Nanobody design against a DUF192 domain-containing protein

The starting design is a 124-residue nanobody (VHH) that sits with its CDR2 and CDR3 against a largely loop-built surface of a DUF192 domain-containing protein from a Pseudomonadota bacterium. All structures and binding effects described here come from computation, not measurement.

Target sequence: MSVGALRLLTGILIAGYSGGAVSAQDALTVVRRDGVAIYYQIELVDDPGSRTRGLMWRESLPRRTGMYFDFGRPQRVRMWMRNTLIPLDMLFVSEPGVLVDIKRNTSPGSLRLVGPSQAVRYVLEINGGEASEFDFTIGDRFILSQRRDPVHAK

Starting nanobody: QVQLQESGGGLVQAGGSLRLSCATSTHTSSLPAAAWFRQAPGKEREFVAVLVRESGDTDYANSVKNRFTISRDNAKNTVYLQMNSLKPEDTAVYYCAAARDGYAHVITEEYYNWGQGTQVTVSS

Predicted starting complex, target first:
């Protein structure tokens, strides 16, 4: 009934295997108006505590990764770069999943509020410059694929 | 928990002015952000103004820009909303709000503690 001791030790020895974050990360597909799909691995933040932290104190992000904020409903969103060490592109997404505004290459540490004039439900934060590199434009579609709980824990 | 108490509401004729006050239970210099929201009967609560402590930045709803001013007096632990050129559509219950501890990256409705509200009625 219990193979847990050896599996736990084996699991510990392989603890760095893909990185523990793989089971907690979600995929976001950005489908451009021309039909090209760009894939992101994202941290989904959907509660006030995690949204408060954001990407603060991160010294780097891997290419095609980011943080996807879900505010639960459309609302007025303002963000800043307090304690944020890298430039970001901020992509503002409506409840249907449509890109409605982009704030490019935000300045690390800036305390200016940024945000769109209209209510949004989601924000994607990625490395500054990636929105231009992948040619994201207003109207692009954002499709989230969530992973909730890994089943292999037993 | 920060406690908030609004005052200064009342009845005013269109074109008039009011100043709302919000007394806070903690030092206003320690609040990451302070805001005002309002709710007219049968409508959803809407954003009015925000003041961010570290930057001093303010932001306003488009419907109140250039008419309303948010400010604070740290010596009195008080946040203000100066409302000028009032219109009947400004009639609402006005709520003071203070950002929770740890507020840093995002300014949205869910990150605030709320007062009980004060009624503003603008007659034509």
């Amino acid at each position: 009934m219990s193979v847990g001791a050896l599996r736990l030790l084996t699991g510990i020895l392989i603890a760095g295997y893909s990185g523990g974050a793989v089971s907690a990360q979600d995929a976001l597909t950005v489908v451009r108006r021309d039909g090209v799909a760009i894939y992101y691995q994202i941290e989904l933040v959907d509660d006030p505590g995690s949204r408060t932290r954001g990407l603060m104190w991160r010294e780097s992000l891997p290419r095609r990764t980011g943080m996807y904020f879900d505010f639960g409903r459309p609302q007025r969103v303002r963000m800043w770069m307090r304690n944020t060490l890298i430039p970001l592109d901020m992509l503002f997404v409506s409840e249907p999943g449509v890109l409605v505004d982009i704030k490019r290459n935000t300045s690390p540490g800036s305390l200016r509020l940024v945000g769109p004039s209209q209510a949004v439900r989601y924000v994607l934060e990625i490395n500054g410059g990636e929105a231009s590199e992948f040619d994201f434009t207003i109207g692009d579609r954002f499709i989230l694929s969530q992973r909730r709980d890994p089943v292999h824990a037993k | 928990q920060v406690q908030l108490q609004e005052s200064g509401g009342g009845l005013v004729q269109a074109g008039g002015s009011l100043r709302l006050s919000c007394a806070t239970s903690t030092h206003t210099s320690s609040l990451p952000a302070a805001a005002w929201f309002r709710q007219a009967p049968g409508k959803e609560r809407e954003f009015v103004a925000v003041l961010v402590r570290e930057s001093g930045d303010t932001d306003y709803a488009n419907s109140v820009k250039n008419r309303f001013t948010i400010s604070r007096d740290n010596a009195k632990n008080t946040v203000y909303l100066q409302m000028n050129s009032l219109k009947p559509e400004d009639t609402a219950v006005y709520y003071c709000a203070a950002a929770r501890d740890g507020y840093a990256h995002v300014i949205t409705e869910e990150y605030y503690n709320w007062g009980q509200g004060t009624q503003v009625t603008v007659s034509s």

Residues are numbered sequentially along each chain, not by an antibody scheme. CDR3 runs along the target's Q75 to W80 stretch, with backbone hydrogen bonds from binder H105 to target W80 and from binder I107 to target R78. CDR2 lies against target L111 and L113. Around these contacts, acidic binder residues pair with the target's R51, R73, R76, R78 and R82. Each trial mutates the working design, meaning the best binder so far, and is compared with it.

Trial 1 is D59T/I107F. In CDR2, D59 forms salt bridges with target R76 and R78, while in CDR3, I107 bonds to the target's R78 backbone and packs against its L113. The variant's predicted engagement with the target fades sharply, and no reliable pose emerges. Threonine removes a charge between two arginines and phenylalanine may crowd the paired backbones, so either could be responsible. The starting design stays.

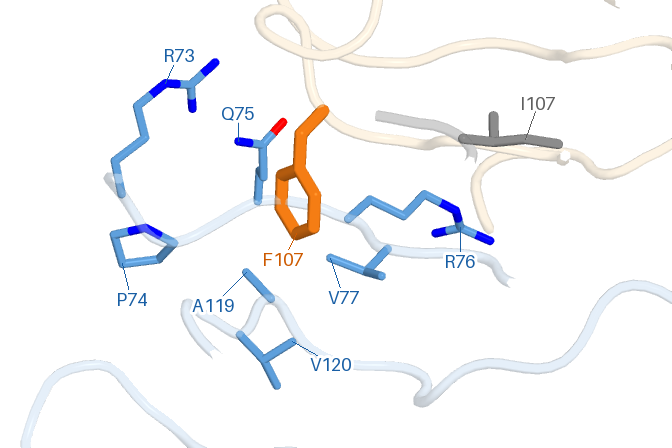
I107F near target Q75, R76 and V77, with the variant laid onto the earlier pose; old side chains are gray, new ones orange and target residues blue. Only one of the repeated predictions is pictured each time, with dashes for its possible hydrogen bonds; the description keeps to bonds found in a majority of the models.

Trial 2 is A99R/Y103T/H105L, all in CDR3. A99 has no steady contact, and Y103 only grazes target T52 and R82. H105 bonds to the target's T52 and W80 backbones and its E125, and rests against its G54 and F69. Modeling suggests that the binder gains a great deal of affinity, and this becomes the working design.

The pose shifts. T103 now packs on target F69 and bonds to the R51 and W80 backbones, much as H105 did at that site. L105 takes over the old role of I107, pairing with the target's R78 backbone and packing on its L113, as well as W80. R99 only brushes target T52. Elsewhere, binder P32 gains contact with target R82, while binder E54 trades its R82 salt bridge for packing on target L111. CDR3 seems to have slipped by two residues into a better-fitting register, though no single mutation can be credited.

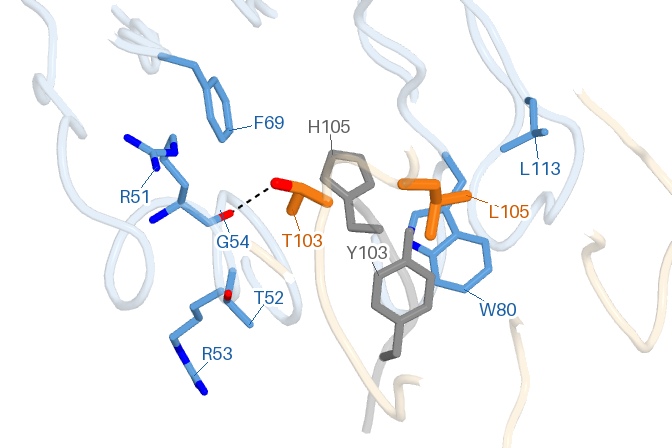
H105L and Y103T among target R51, T52, F69, W80 and L113, with the old binder laid onto the new pose.

Trial 3 is D57S in CDR2. D57 packs against target R112, forms a salt bridge with it and hydrogen-bonds to the target's L113 backbone. Taken on its own, D57S appears to disfavor binding strongly in the model, and it is dropped. The variant has no dependable pose. Serine is shorter and uncharged, so it probably cannot stand in for a carboxylate that meets both an arginine and a backbone group.

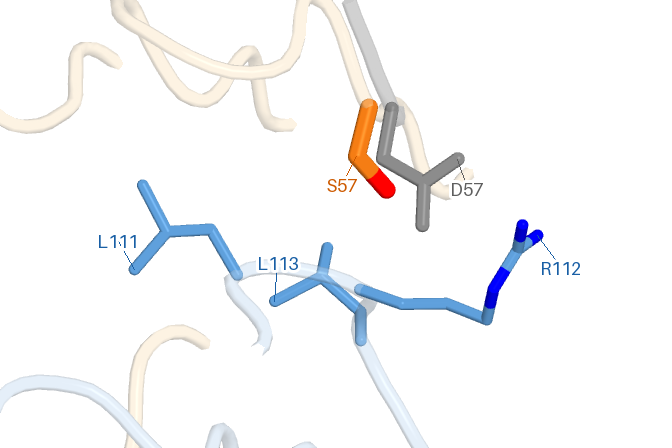
D57S beside target L111, R112 and L113.

Trial 4 is S55T/D59N/G102L. S55 touches target L111 and bonds to its backbone, D59 bridges target R76 and R78, and G102 makes a backbone hydrogen bond to target W80. Predicted engagement falls steeply, leaving no convincing pose, and the working design is unchanged. Asparagine keeps the shape of aspartate without its charge. As in trial 1, neutralizing position 59 is a plausible cause, but the added bulk at 55 and 102 may also matter.

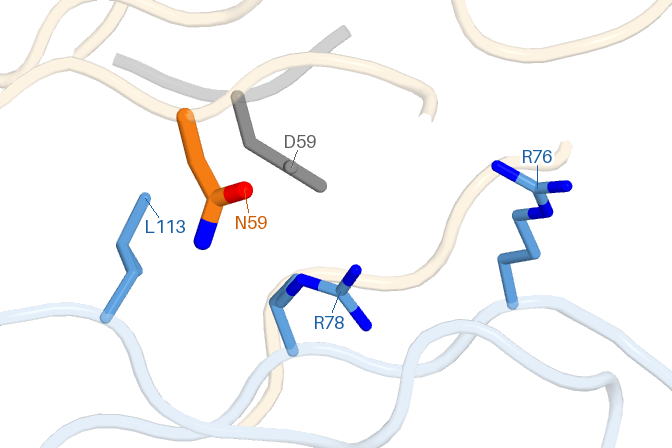
D59N with target R76, R78 and L113.

Trial 5 is T58Q/E110D. T58 in CDR2 makes only glancing contact with target L113, while E110 in CDR3 forms a salt bridge with target R51 and a hydrogen bond with target T52. Modeling suggests a gain in affinity, and both mutations are carried forward. Q58 remains marginal. D110 keeps the salt bridge and packs on target P48 in place of the T52 bond, while binder T103 and A104 pick up target M56 and M79, respectively. The shorter acid may let CDR3 settle closer, although it is not tested apart from T58Q.

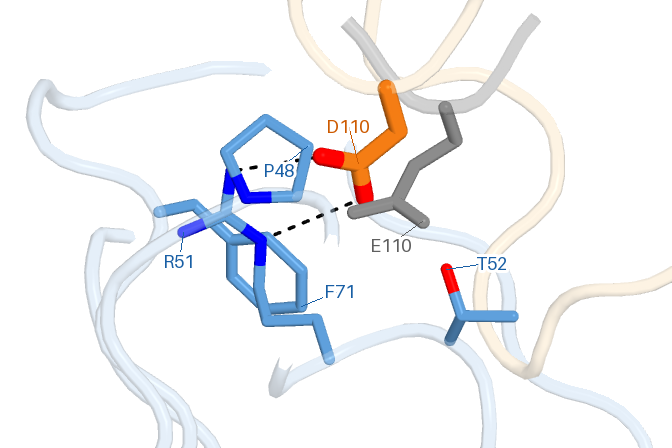
E110D near target P48, R51, T52 and F71.

Trial 6 is A33L/T108Q/E109R. A33 in CDR1 skims target W80, T108 skims target R73 and Q75, and E109 forms a salt bridge with that R73. Together, the mutations are predicted to disfavor binding heavily, and none is kept. L33 does pack on W80, but Q108 and R109 hardly reach Q75, and the salt bridge is gone. Binder T103 gains a backbone bond to target W80 but loses R51 and F69, and binder V106 loses target R76. Putting a positive charge beside R73 is a likely contributor, since it replaces attraction with repulsion.

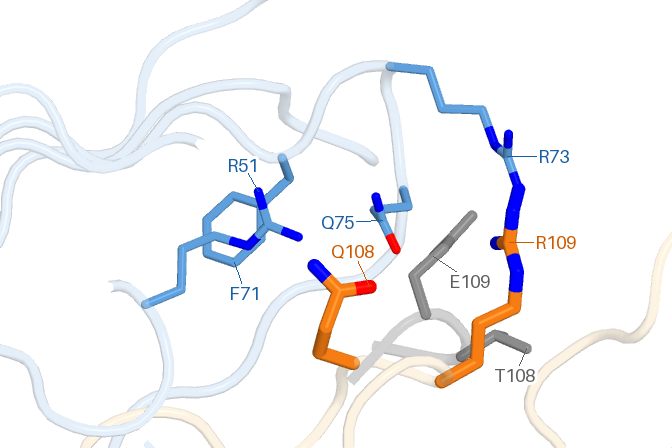
E109R and T108Q near target R51, F71, R73 and Q75, with the old binder laid onto the new pose.

Trial 7 is I107V. In the shifted pose, I107 packs against target F71, Q75 and V77. The variant's predicted engagement remains about steady, and the working design keeps isoleucine. Valine still reaches F71 and Q75 but not V77, and binder A104 and D110 lose their packing on target M79 and P48. Either branched hydrophobic residue seems adequate for this patch.

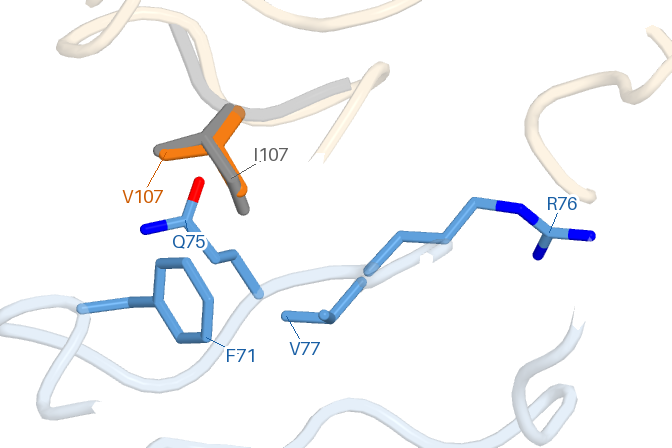
I107V against target F71, Q75, R76 and V77.

Trial 8 is E54F in CDR2, where E54 rests against target L111. Modeling suggests that the binder loses affinity, so the glutamate stays. F54 packs on the same leucine and finds no new partner. The contacts do not explain the loss, though giving up a negative charge near so many arginines could play a part.

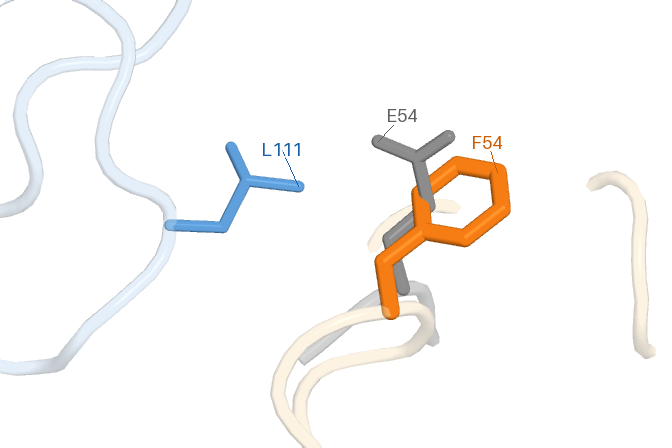
E54F next to target L111.

Trial 9 is P32A/A104L. P32 in CDR1 packs on target R82, and A104 in CDR3 sits against target F71 and M79. The pair is predicted to disfavor binding severely and is discarded. No trustworthy pose remains to inspect. Leucine may be too large for the space at 104, or losing proline may loosen CDR1, and the trial cannot separate the two.

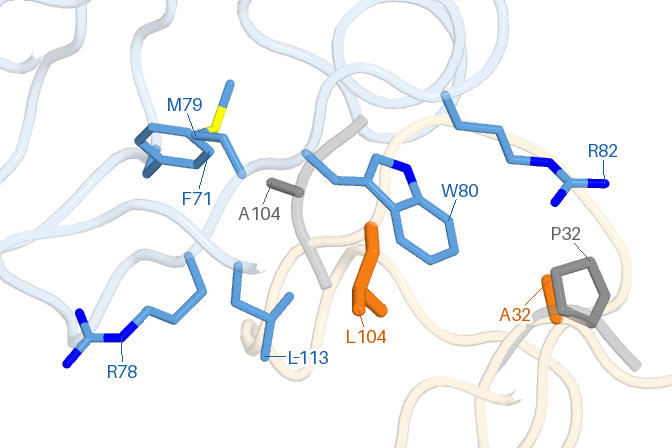
A104L and P32A with target F71, M79, W80 and R82.

Trial 10 is L105T. L105 pairs with the target's R78 backbone and packs on its W80 and L113. Predicted engagement weakens greatly, and leucine is retained. T105 keeps all these partners and even adds a hydrogen bond to the R78 backbone, but binder V106 and I107 lose their packing on target R76 and V77, respectively. A small polar side chain probably covers the tryptophan and leucine less well, and the extra bond does not appear to compensate.

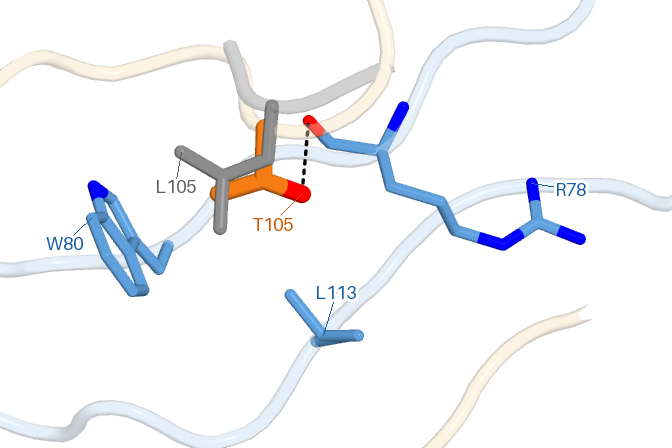
L105T beside target R78, W80 and L113.

Trial 11 is D57E. In the working design, D57 lies against target R112 and L113 and bonds to the L113 backbone. Modeling suggests a loss of affinity, and the mutation is not adopted. E57 keeps only the L113 packing, and nearby binder S55 loses its bond to the target's L111 backbone. Read with D57S, this suggests that charge alone is not enough: the carboxylate also needs to sit at the distance aspartate provides.

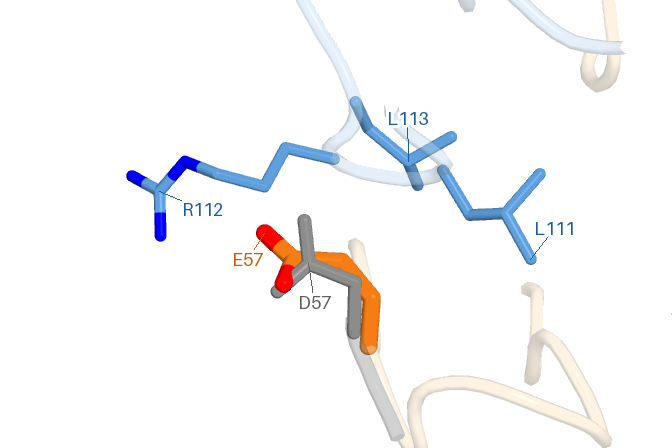
D57E with target L111, R112 and L113.

Trial 12 is P32W/D110I. P32 contacts target R82, and D110 packs on target P48 while pairing with target R51. In combination, the mutations are expected to disfavor binding strongly, and both are left behind. The model cannot place the variant with confidence. Isoleucine removes the acid facing R51, and tryptophan puts a large ring in place of a compact proline. Either change could upset the interface.

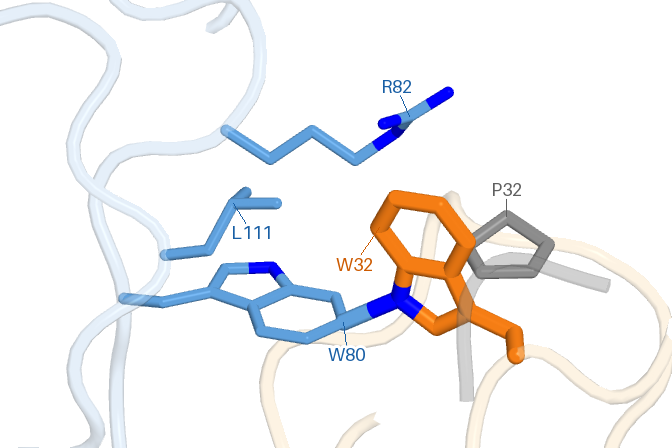
P32W near target W80, R82 and L111.

Trial 13 is V52Y/S55D/R100Y. V52 packs on target W80 and L113, S55 touches target L111 and bonds to its backbone, and R100 makes a backbone bond to target R82. Predicted engagement drops sharply, with no settled pose, so the working design stands. Tyrosine at 52 may overfill a spot shared with binder L105, and aspartate at 55 may be a poor substitute for the hydroxyl. Neither these effects nor that of R100Y is isolated.

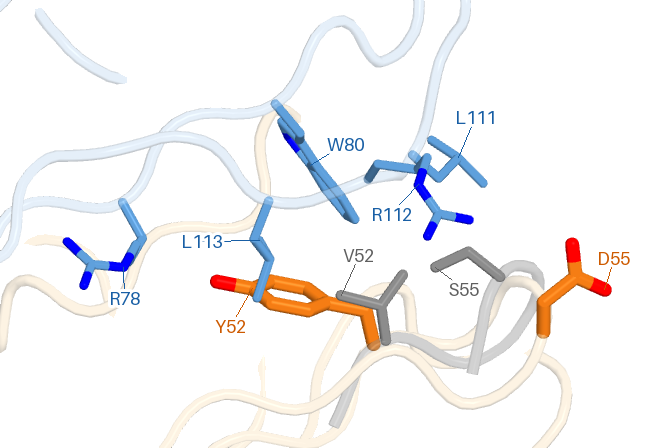
V52Y and S55D near target W80, L111, R112 and L113, with the variant laid onto the earlier pose.

Trial 14 is V106T in CDR3. V106 packs along target R76, V77 and R78. Modeling suggests that the binder gains affinity, and the variant becomes the working design. T106 still packs on R78 and now hydrogen-bonds to the backbones of both R76 and R78, while binder D110 loses its packing on target P48. Threonine has nearly the shape of valine, so it probably supplies a partner for the target backbone without needing more room. The contrast with L105T is instructive: that neighboring position faces hydrophobic side chains, whereas this one faces polar backbone.

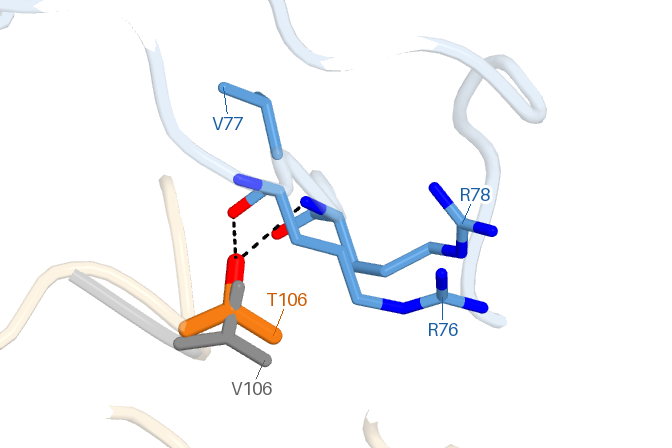
V106T along target R76, V77 and R78.

Trial 15 is S55T/D101Y/G102R. S55 bonds to the target's L111 backbone, D101 packs on target T52 and forms a salt bridge with target R82, and G102 bonds through its backbone to target W80. As a set, the mutations are predicted to disfavor binding and are not kept. T55 packs on target L111 and R112 without the hydrogen bond, Y101 trades its old contacts for packing on target W57, and R102 keeps the W80 bond. Binder T103 gains bonds to the target's T52 and R53 backbones but loses M56. The lost salt bridge and serine bond may outweigh these gains.

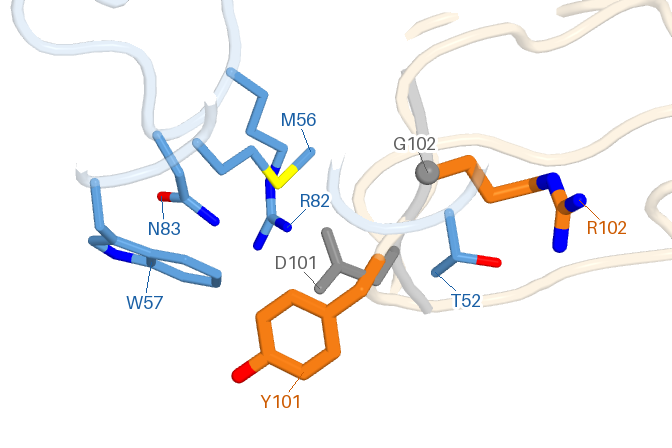
D101Y and G102R among target T52, M56, W57, R82 and N83.

Trial 16 is A104V/T108V. A104 packs on target F71 and M79, while T108 is only just in reach of target R73 and Q75. Predicted engagement stays roughly level, and the working design is unchanged. V104 adds target F69 to its partners, and V108 remains peripheral. Binder T103 again gains bonds to the target's T52 and R53 backbones while losing M56. Position 104 seems to have room for valine, though the pair brings no clear benefit.

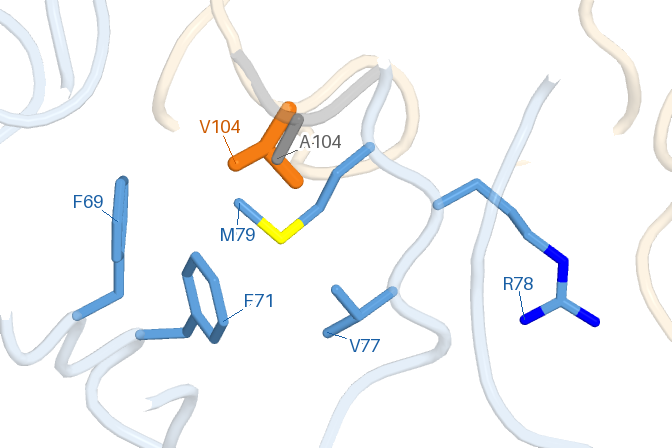
A104V against target F69, F71 and M79.

The best design overall comes from trial 14 and carries T58Q/A99R/Y103T/H105L/V106T/E110D. It is predicted to bind far better than the starting design, with a confidently modeled interface.

Final nanobody: QVQLQESGGGLVQAGGSLRLSCATSTHTSSLPAAAWFRQAPGKEREFVAVLVRESGDQDYANSVKNRFTISRDNAKNTVYLQMNSLKPEDTAVYYCAARRDGTALTITEDYYNWGQGTQVTVSS

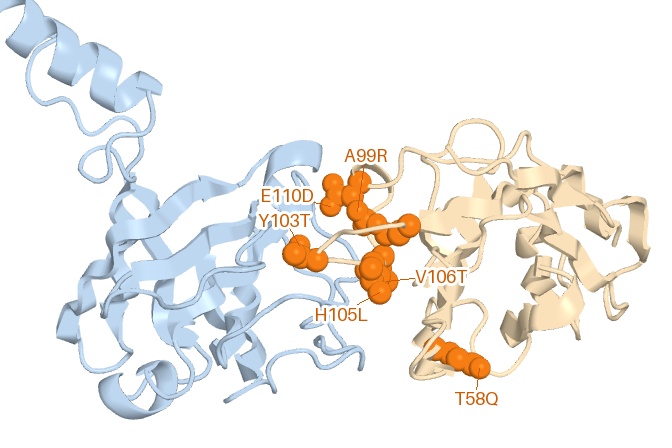
The whole final complex, with the target pale blue, the binder pale orange and the side chains that differ from the start as orange spheres.

The predictions favor a CDR3 that follows the target's R76 to R82 backbone, with binder positions 102 to 106 at the center. Threonine at 103 bonds to target backbone while packing on target M56 and F69, and alanine or valine at 104 fits against target F71 and M79. Position 105 favors leucine, which joins binder V52 on target W80 and L113. Position 106 favors threonine for its bonds to the target's R76 and R78 backbones, and 107 accepts isoleucine or valine.

Around this center, the predictions favor acids facing the target's arginines: binder D57 at R112, D59 at R76 and R78, D101 at R82, E109 at R73 and D110 at R51. The evidence is most direct at 57, where both serine and glutamate fall short of aspartate, while the other acids are changed only in combinations. Binder S55 and P32 also look worth keeping, with the same caveat. The changes to avoid are removing or reversing these negative charges, making 105 small and polar, and placing phenylalanine at 54. Large residues at 32, 52, 102 and 104 are suspect too, although none is tested alone.